# Mutating a minibinder against a bacterial SET domain-containing protein

The target is a bacterial SET domain-containing protein.

Target sequence: MDTQRFSYTTPKLELRSCPEKGGFGLFACQPISNGELLAMWGGQVVTTEQLEELPIERQTHGIQVDEDLYLVPAVHGDPSDYFNHSCDPNCGLNSPISLVAIRDLAIGEEACFDYAMSDSSDYDEFECHCGTPACRKRITGRDWMIPELQQRYFGFFSPYLQRRIESRLHKSGNGSKPAVKVEEKLKSSH

Starting binder: MVEEILKKAIELVKEGKTVEEVVEGLKKLGSKEELIKVLKEARDMNRRVVAYLIKKIREEYAK

Computed backbone of the complex, before any changes:
């Protein structure tokens, strides 16, 4: 059986080498309008435990779709695997598995999303080379917790993260409840 | 020691090993601090792969 594609990537994007980034990226070869579907990921949904049993290179291409659930591409090298991170993204998630443009893309622009929109994986950190003025320099699986991003990316987080964000806001809405509140100590004492 | 750690890490990743298997293979070659330093400075490895390896190393040596 030949490899069978389970993911969609719009023909308006083409894969290009990005030597300065050490890999590949997806670039508009036709104008893309705000709201257009750019990709829909397919593959196998696995638990975190199952993901950790895979070769590490396959693990790093898993897309988190819920608490302890990841979608892993069915085939290696699918174009949809090459959306890079940007701290000033032009794409966002409108479901656990679909990526849409969140502004117009001109021919030659790289389609990127902020990995904070979907990723809460428990890895250390990696350096960001997106080159934008908004660059955070370091990308972690905890970036979804950053309040500025929660506001900026409203409506474009994966649903599981949106639920997590809303749950934390309800729990900390008073700000007066006793707990391990390091932020209160940081504001008034060192 | 640095060249041995990096060469082994790249070899194990290319062989299709899991995070746990890579870390286990590296434990014999250096301390926690040596492994983390070499991996953070490695330019020839995917940075997300490195981030997962370092997290696993920290977990294993914290016990």
């Amino acid at each position: 059986m030949d490899t069978q594609r389970f993911s969609y990537t719009t023909p308006k994007l083409e894969l290009r080498s990005c030597p300065e980034k050490g890999g590949f990226g997806l670039f508009a070869c036709q104008p893309i309008s705000n709201g257009e579907l750019l990709a829909m990921w397919g593959g196998q949904v696995v638990t975190t435990e199952q993901l950790e049993e895979l070769p590490i290179e396959r693990q790093t291409h898993g897309i988190q779709v819920d608490e302890d659930l990841y979608l892993v591409p069915a085939v290696h090298g699918d174009p949809s695997d090459y959306f890079n991170h940007s701290c000033d993204p032009n794409c966002g998630l409108n479901s656990p598995i679909s990526l849409v443009a969140i502004r117009d893309l001109a021919i030659g622009e790289e389609a990127c999303f902020d990995y904070a929109m979907s990723d809460s994986s428990d890895y250390d950190e990696f350096e960001c080379h997106c080159g934008t003025p908004a660059c955070r320099k370091r990308i972690t699986g905890r970036d979804w917790m950053i309040p500025e991003l929660q506001q900026r990316y409203f409506g474009f987080f994966s649903p599981y993260l949106q639920r997590r964000i809303e749950s934390r806001l309800h729990k900390s809405g008073n700000g007066s409840k006793p707990a391990v509140k390091v932020e209160e100590k940081l504001k008034s004492s060192h | 020691m640095v060249e041995e750690i990096l060469k082994k890490a790249i070899e194990l990743v290319k062989e299709g090993k899991t995070v746990e298997e890579v870390v286990e293979g590296l434990k014999k070659l250096g301390s926690k601090e040596e492994l983390i330093k070499v991996l953070k400075e490695a330019r020839d490895m995917n940075r997300r792969v490195v981030a997962y390896l370092i997290k696993k190393i920290r977990e294993e040596y914290a016990k």

All structures and outcomes here are computed predictions, untested by experiment.

## Round 1: G16A and V19A

Q: What happens when a loop glycine and a helix 2 valine both become alanine?

A: Predicted affinity falls sharply, and the starting design remains the baseline. Binder G16 only grazes target P55, while V19 rests against target I56. The variant cannot be placed reliably. Shortening V19 may remove hydrophobic packing, or losing glycine may strain the loop.

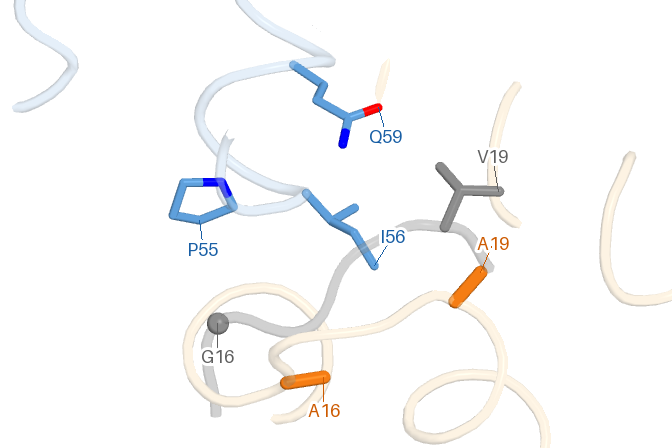
V19A and G16A near target P55, I56 and Q59, with old side chains gray, new ones orange and target residues blue. The close-ups each come from a single predicted structure, whose polar contacts are dashed; the text follows the consensus of the predictions, so the two can differ.

## Round 2: R48K and Y52W

Q: How does helix 4 fare with lysine for arginine and a larger aromatic ring?

A: The modelled interface improves, and both mutations enter the baseline. Like R48, K48 touches target T60 and F126 and forms a salt bridge with D119, but it also reaches Y123. W52 keeps the tyrosine's packing against target Q59 and Y123, trading its T60 contact and S121 hydrogen bond for packing against S121 and D122. Broader coverage of this target loop may explain the gain, though neither mutation is tested alone.

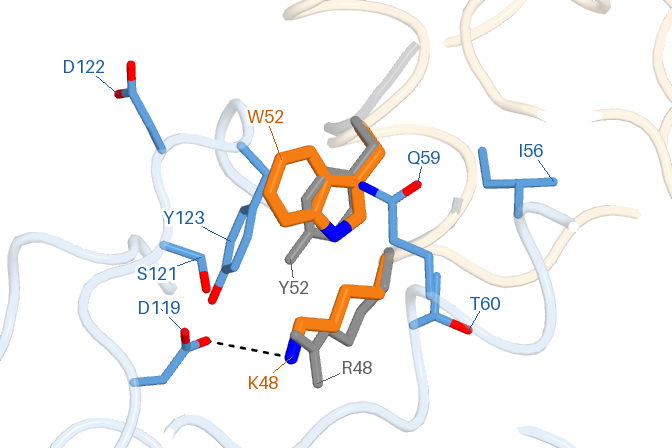
Y52W and R48K with target Q59, T60, D119, S121, D122 and Y123.

## Round 3: K17E, T18M, K56R and R58H

Q: What comes of mutating two loop residues and two basic residues in helix 4?

A: The variant is predicted to bind far more weakly and is dropped. In the baseline, K17 shares a backbone hydrogen bond with target I56, T18 meets target E53, K56 brushes target E52, and R58 pairs with target D124. The new contacts are uncertain, but a shorter, mostly neutral histidine probably cannot keep that last salt bridge.

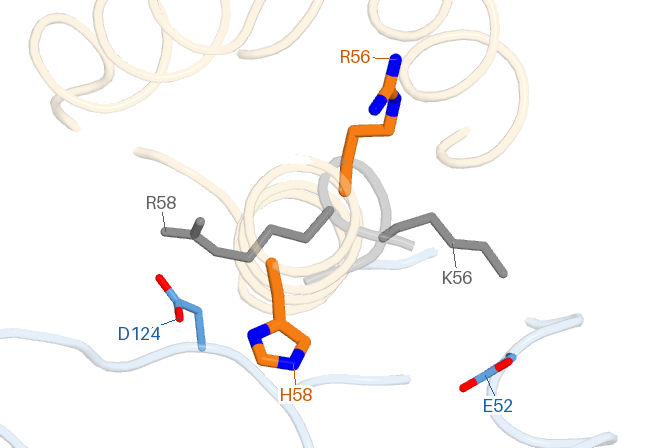
R58H and K56R overlaid on the baseline pose, beside target E52 and D124.

## Round 4: V19S, R47A, K48R and A51L

Q: What if arginine returns to 48, positions 19 and 47 shrink, and 51 grows?

A: This set is predicted to be strongly deleterious, so the baseline stands. No dependable binding mode emerges. Serine and alanine plausibly weaken the packing of V19 on target I56 and R47 on target F126. Binder A51 lies close enough to target D124 for a backbone hydrogen bond, so leucine may not fit.

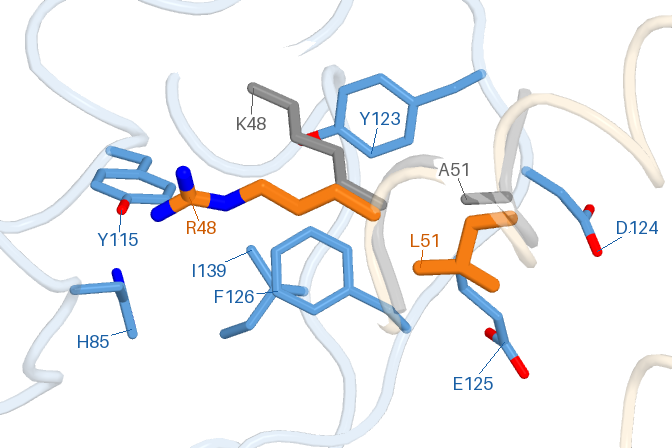
K48R and A51L overlaid on the baseline pose, near target Y115, Y123, D124 and F126.

## Round 5: V13H, R47F, A51L and W52F

Q: How does a histidine in helix 1 combine with three hydrophobic replacements in helix 4?

A: By the model, binding becomes much less likely, and nothing carries forward. Baseline V13 lies against target I56 and E57, while R47, A51 and W52 cover the target loop from S121 to F126. Both patches may be disturbed, but without a trustworthy placement the cause stays open.

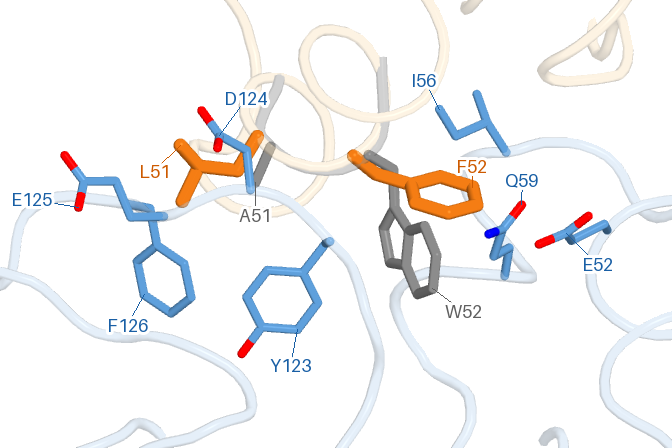
W52F and A51L superimposed on the baseline pose, with target Q59, Y123, D124 and F126.

## Round 6: E20K, S31T, K32E and Y61F

Q: What do two charge reversals and two conservative swaps do?

A: Predicted affinity rises, and all four join the baseline. Position 20 sits in helix 2, 31 in a loop, 32 in helix 3 and 61 in helix 4. None touches the target consistently before or after, so their contacts do not explain the gain. An effect on the binder's own fold is possible.

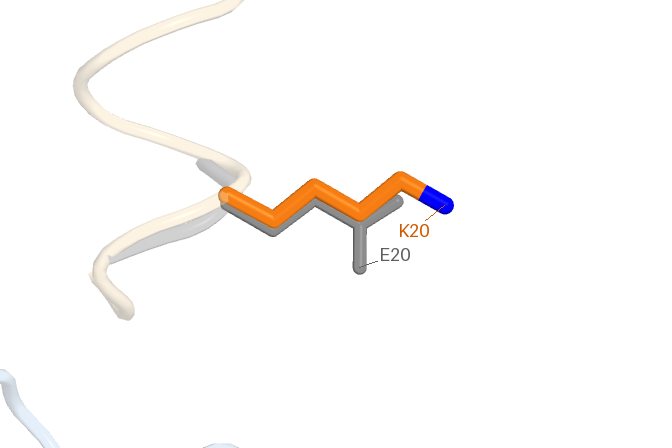
E20K on the binder, with no target residue near enough to show.

## Round 7: W52K and K55D

Q: What follows from putting lysine at 52 and aspartate at 55?

A: Predicted affinity falls steeply, leaving the baseline unchanged. There, W52 covers target Q59, S121 and Y123, while K55 leans on target Y123 and forms a salt bridge with D122. The variant finds no convincing position, plausibly because it loses the ring and sets one acid against another.

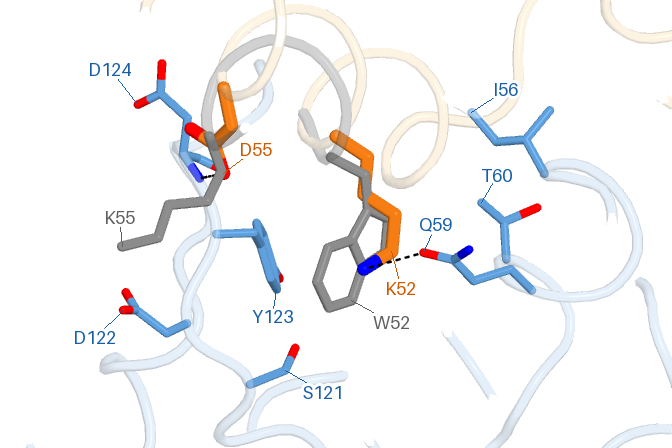
W52K and K55D beside target Q59, S121, D122 and Y123.

## Round 8: V19P, A51W, W52K and R58L

Q: Suppose tryptophan moves to 51, alongside proline at 19, lysine at 52 and leucine at 58?

A: Much weaker binding is predicted, and the set is discarded. Its geometry is unresolved, with several possible causes. Proline may distort helix 2 where V19 meets target I56, tryptophan may crowd target D124, lysine removes the ring against target Y123, and leucine cannot replace R58's salt bridge.

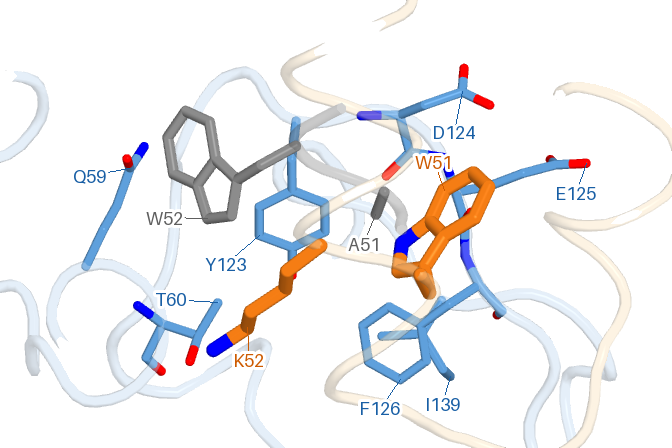
W52K and A51W overlaid on the baseline pose, near target Q59, Y123, D124 and F126.

## Round 9: V19L and V49R

Q: How does the binder respond when two valines become leucine and arginine?

A: It is far less likely to bind, by the model, so both valines stay. They converge on target I56 from helices 2 and 4, and V49 also touches target T60. The variant has no reliable arrangement. Extra bulk, or a charge buried in this hydrophobic patch, could be responsible.

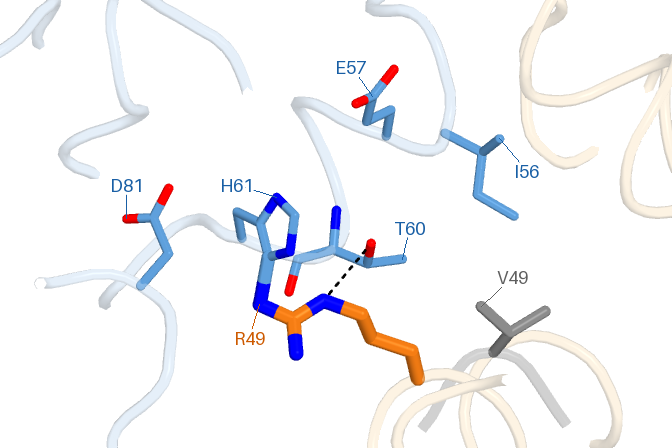
V49R among target I56, E57, T60, H61 and D81.

## Round 10: T18P, K40L, V49L and L53V

Q: What if 49 and 53 exchange side chains, with proline at 18 and leucine at 40?

A: The combination is predicted to be highly deleterious and is not kept. Baseline V49 and L53 both contact target I56, T18 meets target E53, and K40 in helix 3 skims target D124 and E125. The new contacts cannot be assigned. Shape around I56 may matter as much as hydrophobicity, though proline could also reshape the binder's loop.

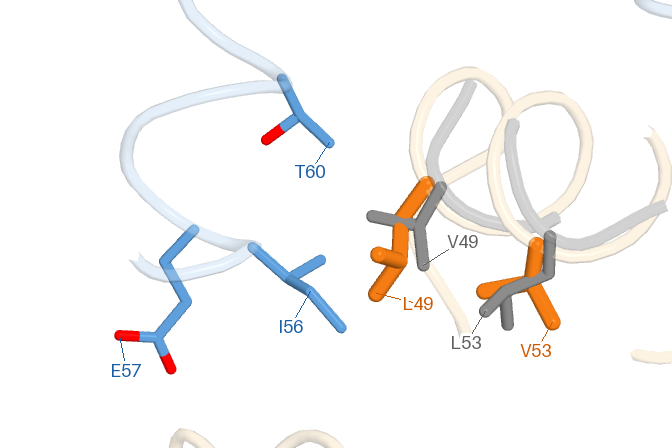
V49L and L53V with target I56, E57 and T60.

## Round 11: K48R and W52K

Q: What does arginine at 48 do when paired with lysine at 52?

A: The modelled interface deteriorates markedly, and the baseline holds. R48 gains a hydrogen bond to the backbone of target T60 and contact with Y115, but loses Y123 and the D119 salt bridge. K52 leaves target S121 and Y123 to lie against I56, Q59 and T60. Binder A51 also loses its backbone bond to target D124. Since R48 does reach D119 in the starting design, the missing ring is the likelier cause.

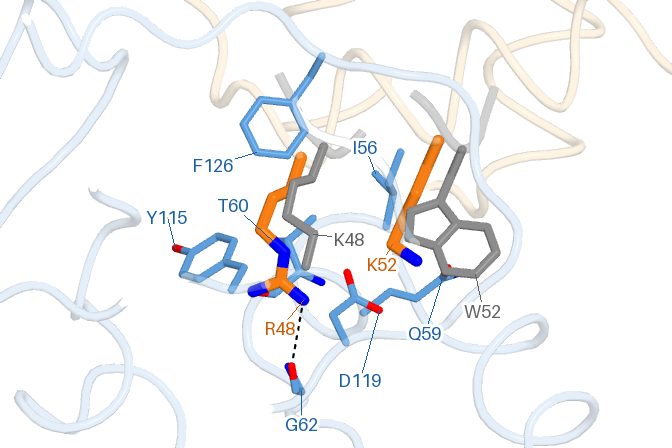
K48R and W52K with target I56, Q59, T60, Y115, D119 and F126.

## Round 12: V49I and A51R

Q: What is the effect of an extra methyl group at 49 and arginine at 51?

A: Predicted affinity drops a long way, so neither is adopted. I49 keeps target I56 but trades T60 for E57. R51 lies along target D124, E125 and F126, without alanine's Y123 contact or backbone bond to D124. Binder R47 and K48 both lose target F126, and the D119 salt bridge breaks. Despite its complementary charge, arginine seems to push this acidic loop away.

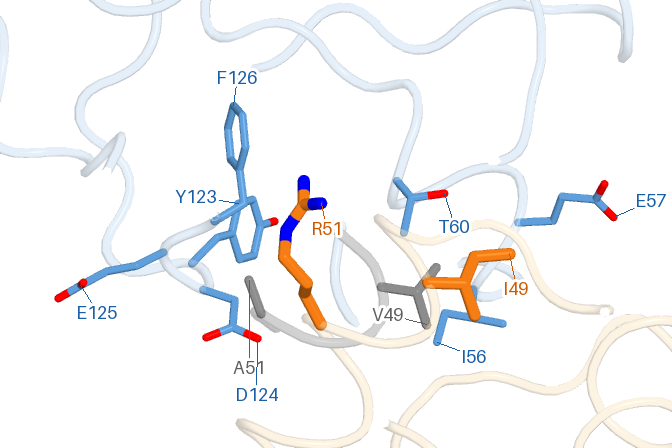
A51R and V49I near target I56, E57, T60, D124, E125 and F126.

## Round 13: G16I, V19S, R47L and V49H

Q: What if 16 and 47 turn hydrophobic while 19 and 49 turn polar?

A: The model expects far weaker binding, and the baseline is retained. No clear docking emerges. Replacing both valines probably erodes the nonpolar surface around target I56, although changing G16 near target P55 and R47 on target F126 may contribute.

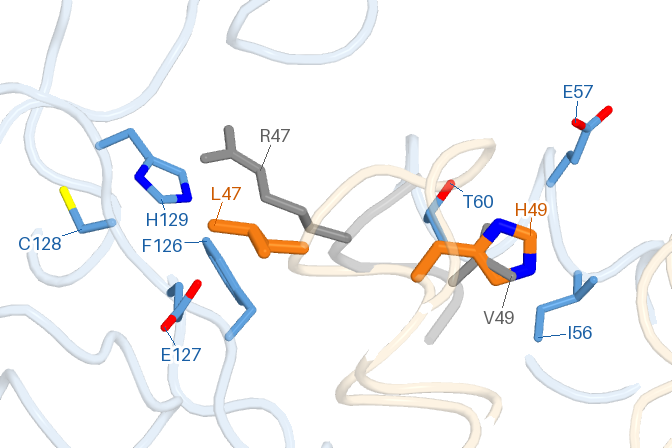
R47L and V49H superimposed on the baseline pose, with target I56, T60 and F126.

## Round 14: A51W, W52K, I54L and R58L

Q: How do tryptophan, lysine and two leucines fare along helix 4?

A: They are predicted to be severely deleterious together and are left behind. Baseline A51, I54 and R58 hold target D124 through a backbone bond, packing and a salt bridge, while W52 covers neighbouring target Y123. The variant's position is uncertain, perhaps because all these supports change at once.

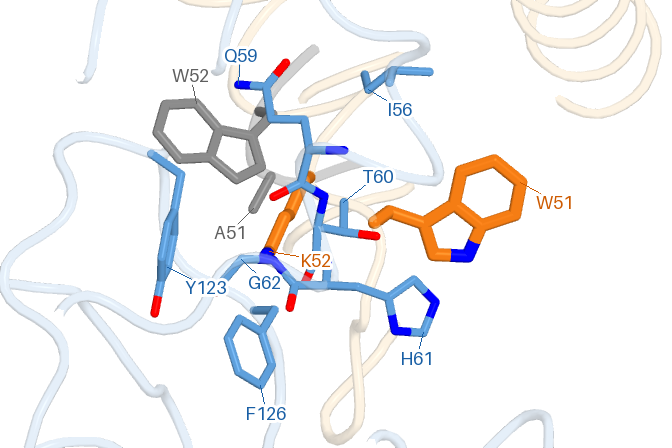
W52K and A51W overlaid on the baseline pose, beside target Q59, T60, Y123 and F126.

## Round 15: R47F, K48Y, A51L and L53F

Q: What happens with three new aromatic rings and a leucine in helix 4?

A: Predicted affinity falls substantially, and the baseline stays. The model cannot settle on a complex. Tyrosine lacks K48's charge for target D119, and phenylalanine alters R47's contact with target F126. Added bulk at 51 and 53 may crowd target D124 and I56, respectively.

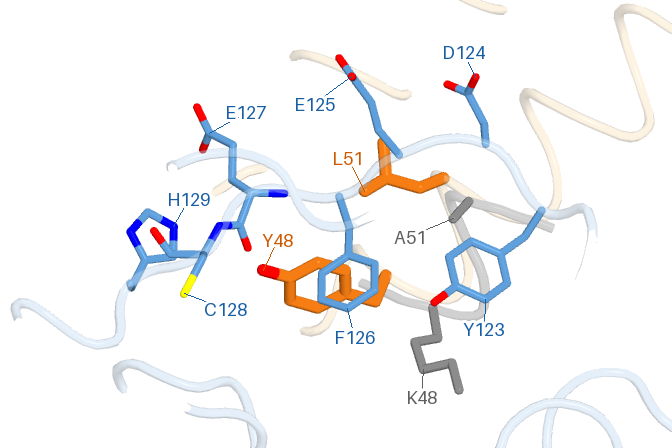
K48Y and A51L superimposed on the baseline pose, near target Y123, D124 and F126.

## The resulting design: E20K, S31T, K32E, R48K, Y52W and Y61F

The best design combines rounds 2 and 6. Its interface is modelled with confidence, and it is predicted to bind much more tightly than the start.

Final binder: MVEEILKKAIELVKEGKTVKEVVEGLKKLGTEEELIKVLKEARDMNRKVVAWLIKKIREEFAK

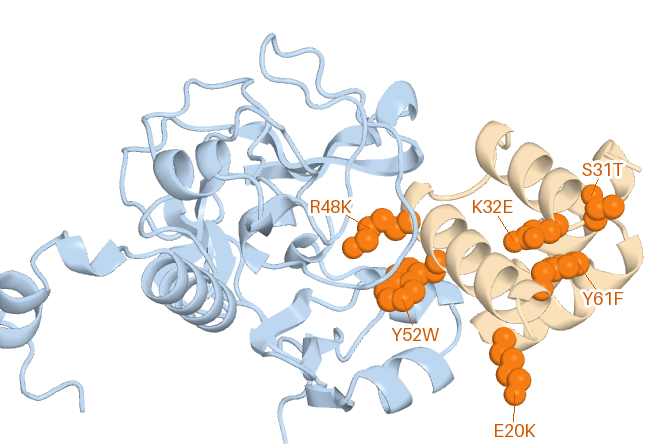
The final complex, with the target pale blue, the binder pale orange and mutated side chains as orange spheres.

## What this target wants from a binder

The predictions favor a closely fitted hydrophobic cluster around target I56, built from binder V13, V19, V49 and L53 and backed by K17's backbone hydrogen bond.

Along the target's acidic loop, they favor a large aromatic at binder position 52 against target Y123, and a small residue at 51 that lets the backbone bond to target D124. Binder K48, K55 and R58 supply positive charges for target D119, D122 and D124, respectively. Binder R47 and I54 add packing, and K56 pairs with target E52 outside the loop.

The predictions disfavor bulk at 51, lysine at 52, removing the salt-bridging charges, and changing size or polarity around target I56. Because every round combines mutations, each of these preferences is an inference.